Q: The target is the minor capsid protein of Salinicoccus roseus.

Target sequence: MFVESLVNHINANTDLNVSMNIRTEDSVLLRIAPSSPDPFNMDMQHSKNFSFQILTKHSNQFLAYSWIEQISQLLHGLSYSDIQDDDYNLIVLEETTSPNFVETNSSNQHIYTAIYNAEIIRK

Starting antibody Fv, with heavy (HC) and light (LC) chains each numbered sequentially: VH: QVQLVESGGVVVQPGGSLRLSCAASGFTFSDHTMHWVRQAPGKGLEWVSLIYRGGYTGHYSDSVKGRFTISRDNSKNSLYLQMNSLRTEDTALYYCAKGRAEPRSAHAMDAWGQGTLVTVSS VL: QSVLTQPPSASGTPGQRVTISCSGSSAIFEYLDVNWYQHLPGTAPKLLIYSNNKRPSGVPDRFSGSKSGTSASLAISGLQSEDEADYYCAAFDFDIGTVFGGGTKLTVL

Computed backbone of the complex, before any changes:
């Protein structure tokens, strides 16, 4: 799946361990977010959009922020051929919500988030 | 047995260029962040740069930024340092170093080569 | 100048406990992991401590690390003559990269 290829790319090019699993410990979560319906393409090419959210959580607020900024900087520098996926090519990656503070939870972990939209096309 | 062997250190004039190589063996090279660290005569250790296992270069030290380029070829188990516009203060023993495989400790350099000497003088 | 400050030298006699300090000039150092390296003359540096207080396989348990606030410490108990070396602390900050301390030359008297 394309989202797994994206997680693998982030983990290969940072010192982070991004997962799609919710964890109680300090962690980096990537989860699929609601996306707009696929755009109609008059060229008869069929592209897909999916949105995903990065959530960093850490008891150290500077680290929670640093982790999400590290991912943001990697994704801004992304060459679209850098994502290796068997089924899809990436066309566009957009940061639709820049890194921002969400909350400090009851376990004293500070949470930051950013949201991205990826446009992909079947090979 | 983990081995890192640096090569390419020679005497070069200021303004010159030089490419260092590091050959890795005894571990899965493509799983590790790799580093260059140098030590000038009579000085301490100075980190130069790193490159992640996927090939992203996060940073260079300010002393080399814009002049040095780190690269890797995972198919050849090799790390490189292209050094341009060399200055006398770049004279140092240059070490290749392997980061730990675990992401949260990837900046701890748990294996080092013996170094290759670069001398920049007229 | 290094942003990590170490004393330039330390000394002890065999069997003593010696500590080497590493102080960050910035509050962000409180949040960074600290690594320690031993550098014996004529050899490559060796990792002694990673992640503030963890020992790699093969490092004797008389070496220990700790960190509190903006200060980190390497402790060497049961000092031996072979411990005479240079010791460096290091930390990685995403914005500036890895910074080494200036190093501490340990002499065993």
């Amino acid at each position: 799946m394309f989202v797994e290829s994206l997680v693998n790319h982030i983990n290969a090019n940072t010192d982070l361990n991004v997962s799609m699993n919710i964890r109680t410990e300090d962690s980096v979560l990537l989860r699929i977010a609601p996306s707009s319906p696929d755009p109609f393409n008059m060229d008869m090419q069929h592209s897909k959009n999916f949105s995903f959210q990065i959530l960093t959580k850490h008891s150290n607020q500077f680290l929670a922020y640093s982790w999400i900024e590290q991912i943001s900087q990697l994704l801004h520098g992304l060459s679209y051929s850098d994502i290796q996926d068997d089924d899809y090519n990436l066309i566009v990656l957009e940061e639709t919500t820049s890194p921002n503070f969400v909350e400090t939870n009851s376990s004293n972990q500070h949470i930051y988030t950013a949201i991205y939209n990826a446009e992909i096309i079947r090979k | 047995q983990v081995q890192l062997v640096e090569s390419g250190g020679v005497v070069v004039q200021p303004g010159g260029s030089l490419r260092l190589s590091c050959a890795a063996s005894g571990f899965t090279f493509s799983d590790h962040t790799m580093h260059w660290v140098r030590q000038a005569p009579g000085k301490g250790l100075e980190w130069v740069s790193l490159i992640y296992r996927g090939g992203y270069t996060g940073h260079y030290s300010d002393s080399v930024k814009g002049r040095f380029t780190i690269s890797r070829d995972n198919s050849k188990n090799s790390l490189y340092l292209q050094m341009n516009s060399l200055r006398t203060e770049d004279t140092a023993l240059y070490y290749c170093a392997k980061g730990r495989a675990e992401p949260r400790s990837a900046h701890a350099m748990d294996a080092w080569g013996q170094g290759t000497l670069v001398t920049v003088s007229s | 100048q290094s942003v990590l400050t170490q004393p330039p030298s330390a000394s002890g006699t065999p069997g003593q406990r010696v500590t080497i300090s590493c102080s960050g000039s910035s509050a962000i150092f409180e949040y960074l992991d600290v690594n320690w390296y031993q550098h014996l003359p004529g050899t490559a540096p060796k990792l002694l401590i990673y992640s503030n207080n963890k020992r790699p396989s093969g490092v004797p348990d008389r070496f220990s690390g700790s960190k509190s606030g903006t200060s980190a410490s390497l402790a060497i108990s049961g000092l031996q003559s072979e411990d005479e070396a240079d010791y460096y602390c290091a930390a990685f900050d995403f914005d500036i990269g890895t910074v080494f301390g200036g190093g501490t030359k340990l002499t065993v008297l």

A: The structures and binding effects described here may be plausible, but they are computed, not measured.

Q: What does HC Gly54→Ser, in CDR-H2, do?

A: Predicted binding is much weaker. HC Gly54 makes a backbone-to-backbone hydrogen bond with Ala12 in a target helix, and with serine the antibody has no reliable placement. There may be no room for a side chain so close to the helix.

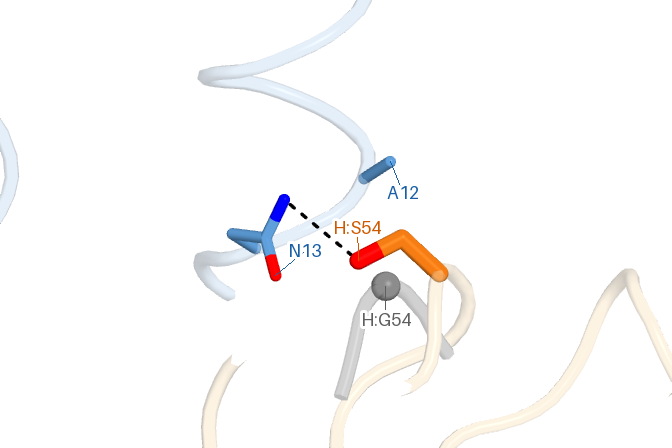
HC Gly54→Ser, with the old side chain in gray, the new one in orange, and target Ala12 and Asn13 in blue. Throughout, dashed lines are the polar contacts of just the one model drawn; some don't hold up in repeat predictions, and the text doesn't count them.

Q: What about HC Gly54→Gln/Pro103→Arg, which also involves CDR-H3?

A: This candidate is predicted to bind far worse. In the baseline, HC Gly54 bonds to target Ala12 and HC Pro103 rests against target Asp15. The new complex is too uncertain to show what replaces those contacts or which mutation is responsible.

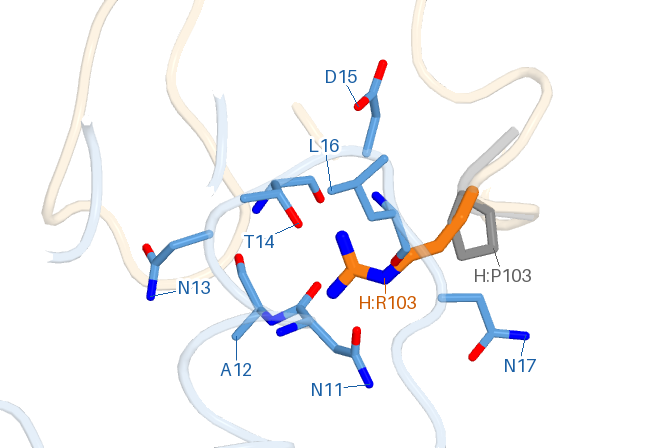
HC Pro103→Arg, laid onto the baseline's pose, beside target residues Asn11 through Asn17.

Q: How does LC Phe94→His, in CDR-L3, fare?

A: Predicted binding is about the same, so the baseline stays. Phenylalanine lies against target Gln70 and Gln73, while histidine keeps only Gln70. The Gln73 contact therefore seems to contribute little.

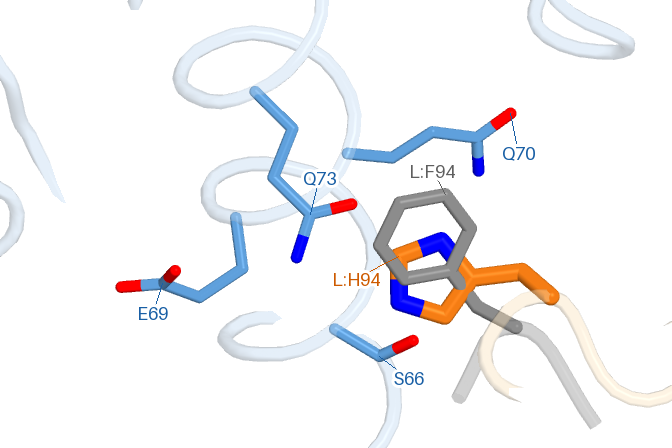
LC Phe94→His near target Ser66, Glu69, Gln70 and Gln73.

Q: And HC Gly55→Arg, in CDR-H2?

A: It is predicted to bind much worse. The glycine backbone hydrogen-bonds to target Asn13, and no dependable binding arrangement emerges with arginine. The long side chain may crowd the target, or the loop may need a shape that glycine adopts more easily.

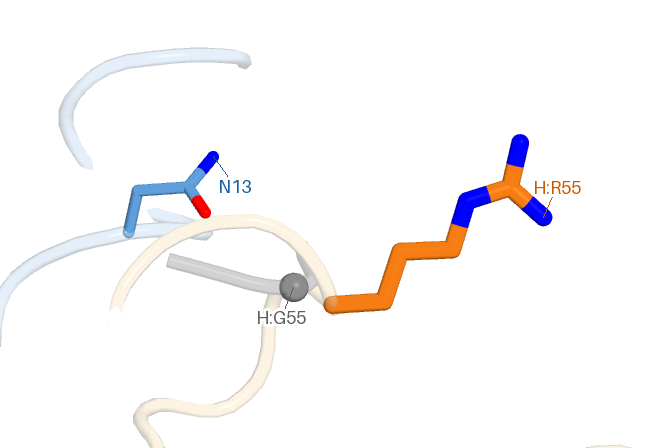
HC Gly55→Arg beside target Asn13.

Q: What happens with LC Tyr31→Ala, in CDR-L1?

A: Predicted binding is stronger, and this candidate becomes the baseline. Tyrosine leans on target Asn60 and Phe62, whereas alanine meets target Leu63. A small methyl group plausibly fits this hydrophobic end of the helix more comfortably than a bulky ring.

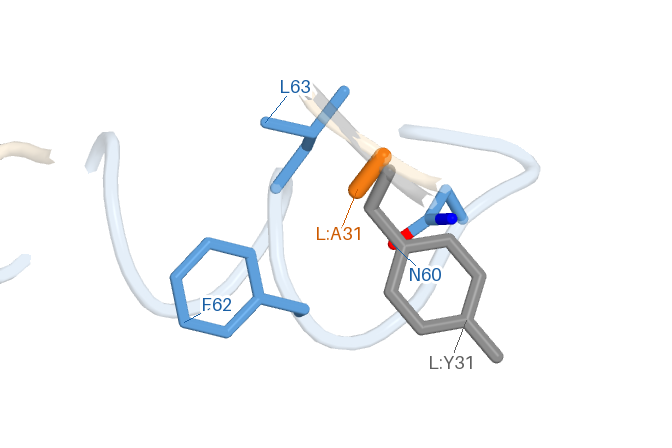
LC Tyr31→Ala with target Asn60, Phe62 and Leu63.

Q: How does HC Gly54→Gln/Arg104→Asn compare with that baseline?

A: Its predicted binding is far weaker. The mutations affect HC Gly54, bonded to target Ala12, and HC Arg104 in CDR-H3, which lies against target Trp67. The new contacts cannot be assigned with confidence. The earlier serine result casts suspicion on HC position 54, but this pair does not separate the effects.

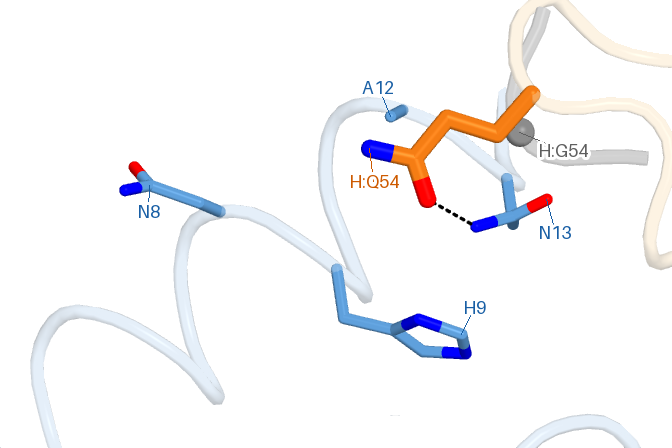
HC Gly54→Gln near target Asn8, His9, Ala12 and Asn13.

Q: What about HC Gly54→Ala alone?

A: It too is predicted to bind far worse. Where glycine bonds to the backbone of target Ala12, alanine leaves the binding geometry unresolved. Since even a methyl group is costly, the position probably depends on glycine's tiny size or its backbone freedom.

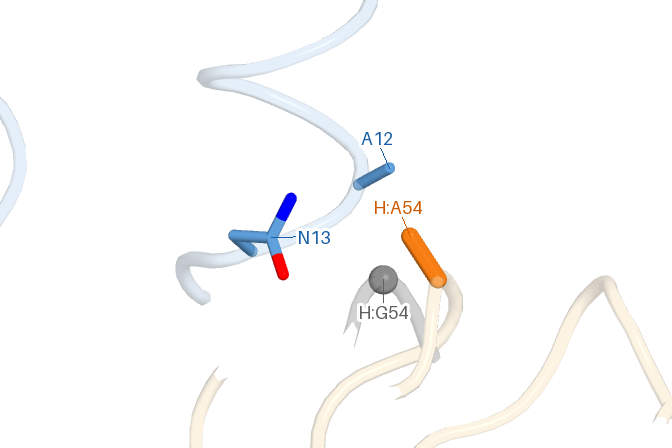
HC Gly54→Ala next to target Ala12 and Asn13.

Q: What does HC Arg104→Tyr do?

A: This candidate is predicted to bind far better and becomes the baseline, retaining LC Ala31. Arginine touches only target Trp67. Tyrosine keeps that contact, also settles against target Leu16 and Asn17, and hydrogen-bonds to the Asn17 backbone. Its own backbone bonds to both the backbone and side chain of target Asp15.

Its neighbors join in: HC Pro103 meets target Asn17, and the backbones of HC Ser105 and Ala106 bond to target Asp15. The rigid ring likely anchors CDR-H3 between the target's loop and helix, lining up the backbone for these bonds.

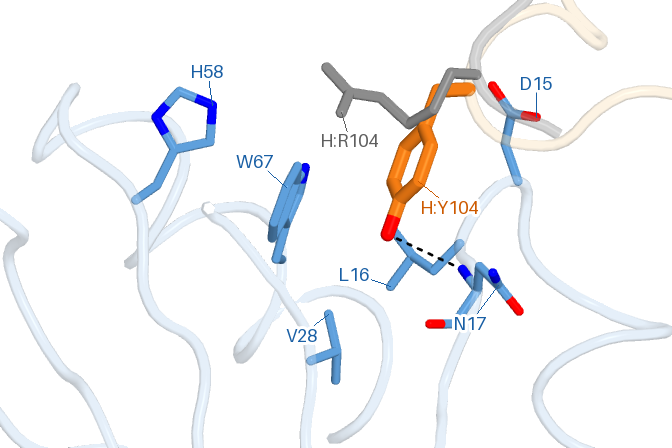
HC Arg104→Tyr among target Asp15, Leu16, Asn17, Val28, His58 and Trp67.

Q: And LC Phe94→Tyr/Asp95→Phe, both in CDR-L3?

A: Predicted binding is stronger, and both mutations enter the baseline. Beforehand, LC Phe94 touches target Glu69, Gln70 and Gln73. Tyrosine instead nestles among target Asp15, Leu16, Leu63, Ser66, Trp67 and Gln70, and its backbone hydrogen-bonds to Gln70. LC Asp95 has no consistent partner, while phenylalanine covers target Phe62, Tyr65, Ser66 and Glu69. Elsewhere, HC Ala106 stops packing against target Asp15.

Burying more of the helix face probably helps, as may removing a negative charge near target Glu69. Neither mutation can be credited alone.

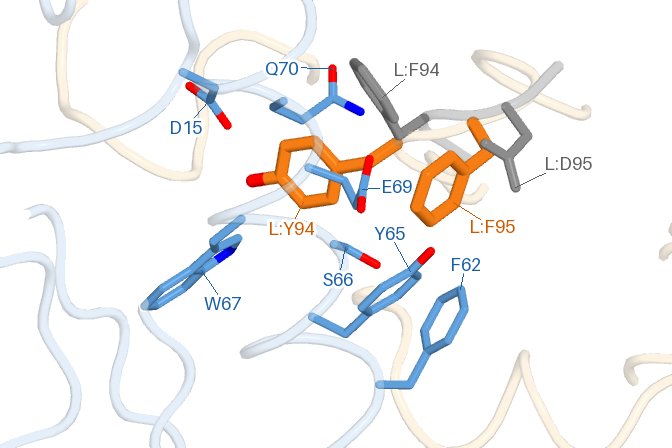
LC Phe94→Tyr/Asp95→Phe with target Asp15, Phe62, Tyr65, Ser66, Trp67, Glu69 and Gln70.

Q: How does HC Tyr52→Asn, in CDR-H2, turn out?

A: Predicted binding is much weaker. Tyrosine spans target Asn13, Thr14 and Asp15, but asparagine reaches only Asn13. HC Tyr56 picks up target His9, Gly77 and Asp82, while LC Tyr94 loses target Leu16, Ser66 and Trp67. This suggests that the broad ring helps position the whole antibody.

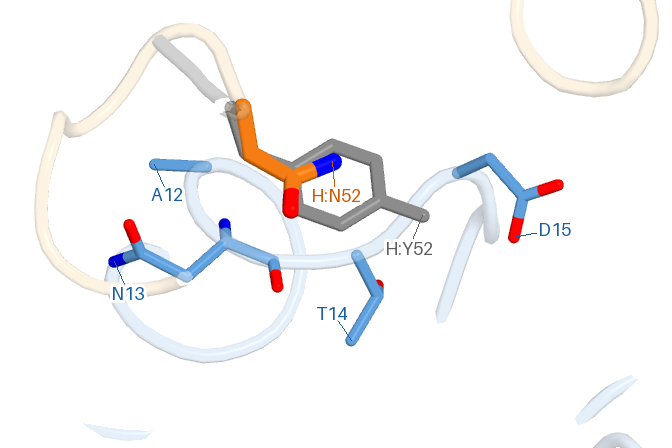
HC Tyr52→Asn beside target Ala12, Asn13, Thr14 and Asp15.

Q: What about HC Tyr56→Asn, in the same loop?

A: The candidate is predicted to bind worse. Tyrosine rests on target Asn13 and Leu74, with its backbone bonded to Asn13. Asparagine keeps the Asn13 contacts, touches target His9 and adds hydrogen bonds to target Asn13 and Asp82, but gives up Leu74.

HC Gly55 also loses its bond to target Asn13, and LC Tyr94 lets go of target Leu16 and Ser66. The new polar bonds and some added packing elsewhere apparently do not make up the difference.

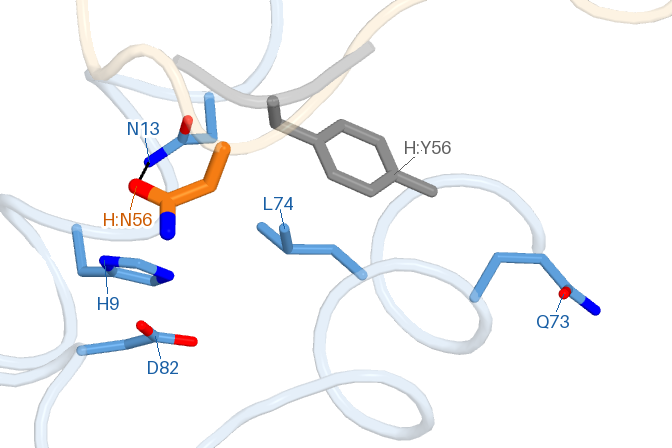
HC Tyr56→Asn with target His9, Asn13, Gln73, Leu74 and Asp82.

Q: What comes of HC Ala106→Asn, in CDR-H3?

A: Predicted binding is essentially unchanged, and alanine stays. Its backbone hydrogen bond to target Asp15 gives way to asparagine packing against the same residue, seemingly an even trade.

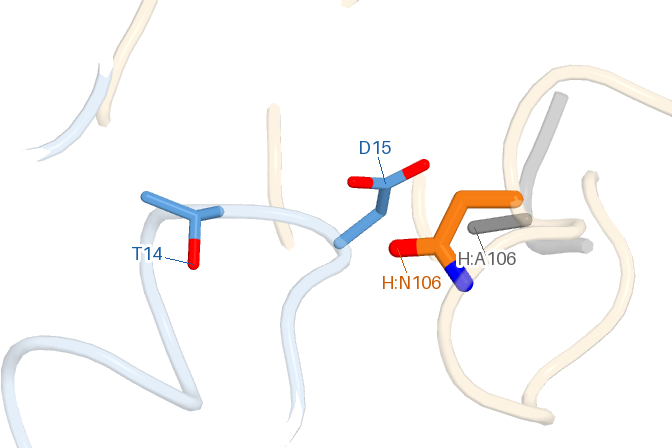
HC Ala106→Asn near target Thr14 and Asp15.

Q: And HC Tyr104→Asn/LC Tyr94→Asn?

A: Together they make predicted binding weaker. HC Asn104 preserves the backbone bonds to target Asp15 but loses target Leu16, Asn17 and Trp67. LC Asn94 bonds to the backbone of target Ser66, yet its packing shrinks to target Gln70. HC Tyr52 gains a bond to that glutamine, and HC Ala106 regains packing against target Asp15. Lost aromatic surface is the likely cost, though each ring's share is unknown.

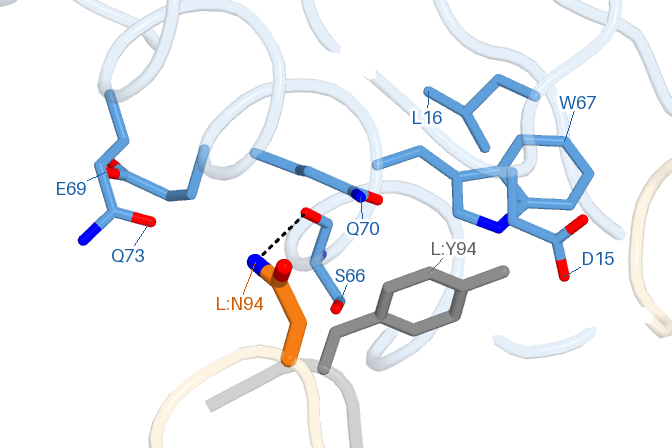
LC Tyr94→Asn among target Asp15, Leu16, Ser66, Trp67, Glu69, Gln70 and Gln73.

Q: How does HC Tyr56→Leu/Tyr104→His fare?

A: It is predicted to bind far worse. HC Leu56 holds on to target Asn13 but not Leu74. HC His104 bonds to target Asp15 and still meets Leu16 and Trp67, but loses Asn17. The bond from HC Gly55 to target Asn13 disappears, and LC Tyr94 exchanges target Leu16 and Ser66 for Gln73. Losses across several loops may add up, although the contacts do not fully explain so large a drop.

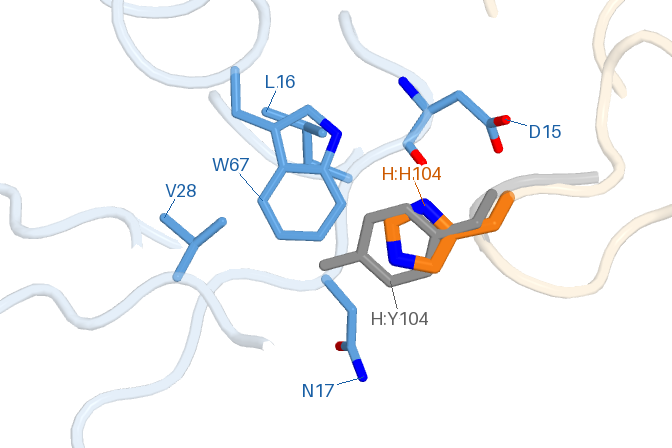
HC Tyr104→His with target Asp15, Leu16, Asn17, Val28 and Trp67.

Q: What does HC His59→Gln, in CDR-H2, do?

A: Predicted binding stays about level, so the baseline stands. Histidine only grazes target Gln70, and glutamine makes no lasting contact, as might be expected at the rim of an interface.

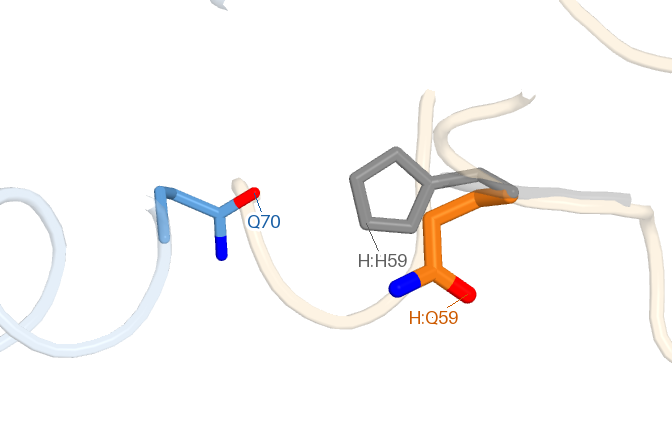
HC His59→Gln near target Gln70.

Q: Which design comes out best overall?

A: The one carrying HC Arg104→Tyr and LC Tyr31→Ala/Phe94→Tyr/Asp95→Phe. It is predicted to bind far better than the starting antibody, and its interface is modelled with confidence.

Its sequences: VH: QVQLVESGGVVVQPGGSLRLSCAASGFTFSDHTMHWVRQAPGKGLEWVSLIYRGGYTGHYSDSVKGRFTISRDNSKNSLYLQMNSLRTEDTALYYCAKGRAEPYSAHAMDAWGQGTLVTVSS VL: QSVLTQPPSASGTPGQRVTISCSGSSAIFEALDVNWYQHLPGTAPKLLIYSNNKRPSGVPDRFSGSKSGTSASLAISGLQSEDEADYYCAAFDYFIGTVFGGGTKLTVL

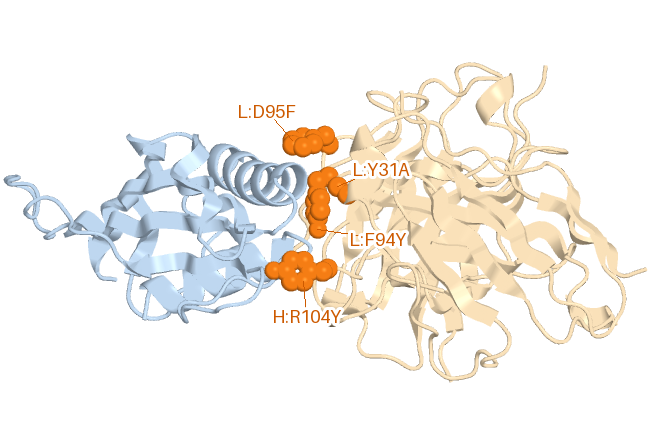
The whole final complex, with the target in pale blue, the binder in pale orange, and side chains that differ from the start as orange spheres.

Q: So what does this target want from a binder?

A: The predictions favor backbone hydrogen bonds along target Ala12 to Asp15, surrounded by aromatic packing. In CDR-H2, that means glycines at HC 54 and 55, with HC Tyr52 across target Asn13 to Asp15 and HC Tyr56 reaching target Leu74. In CDR-H3, it means HC Tyr104 bridging the target's Asp15 to Asn17 loop and Trp67.

On the target helix from Phe62 to Gln70, they favor the aromatic pair LC Tyr94 and Phe95, with a small alanine at LC 31. HC 59 and 106 tolerate the mutations tried. The predictions argue against adding side chains at HC 54 or 55, and against replacing the tyrosines of the final interface with smaller residues, even ones that offer new hydrogen bonds.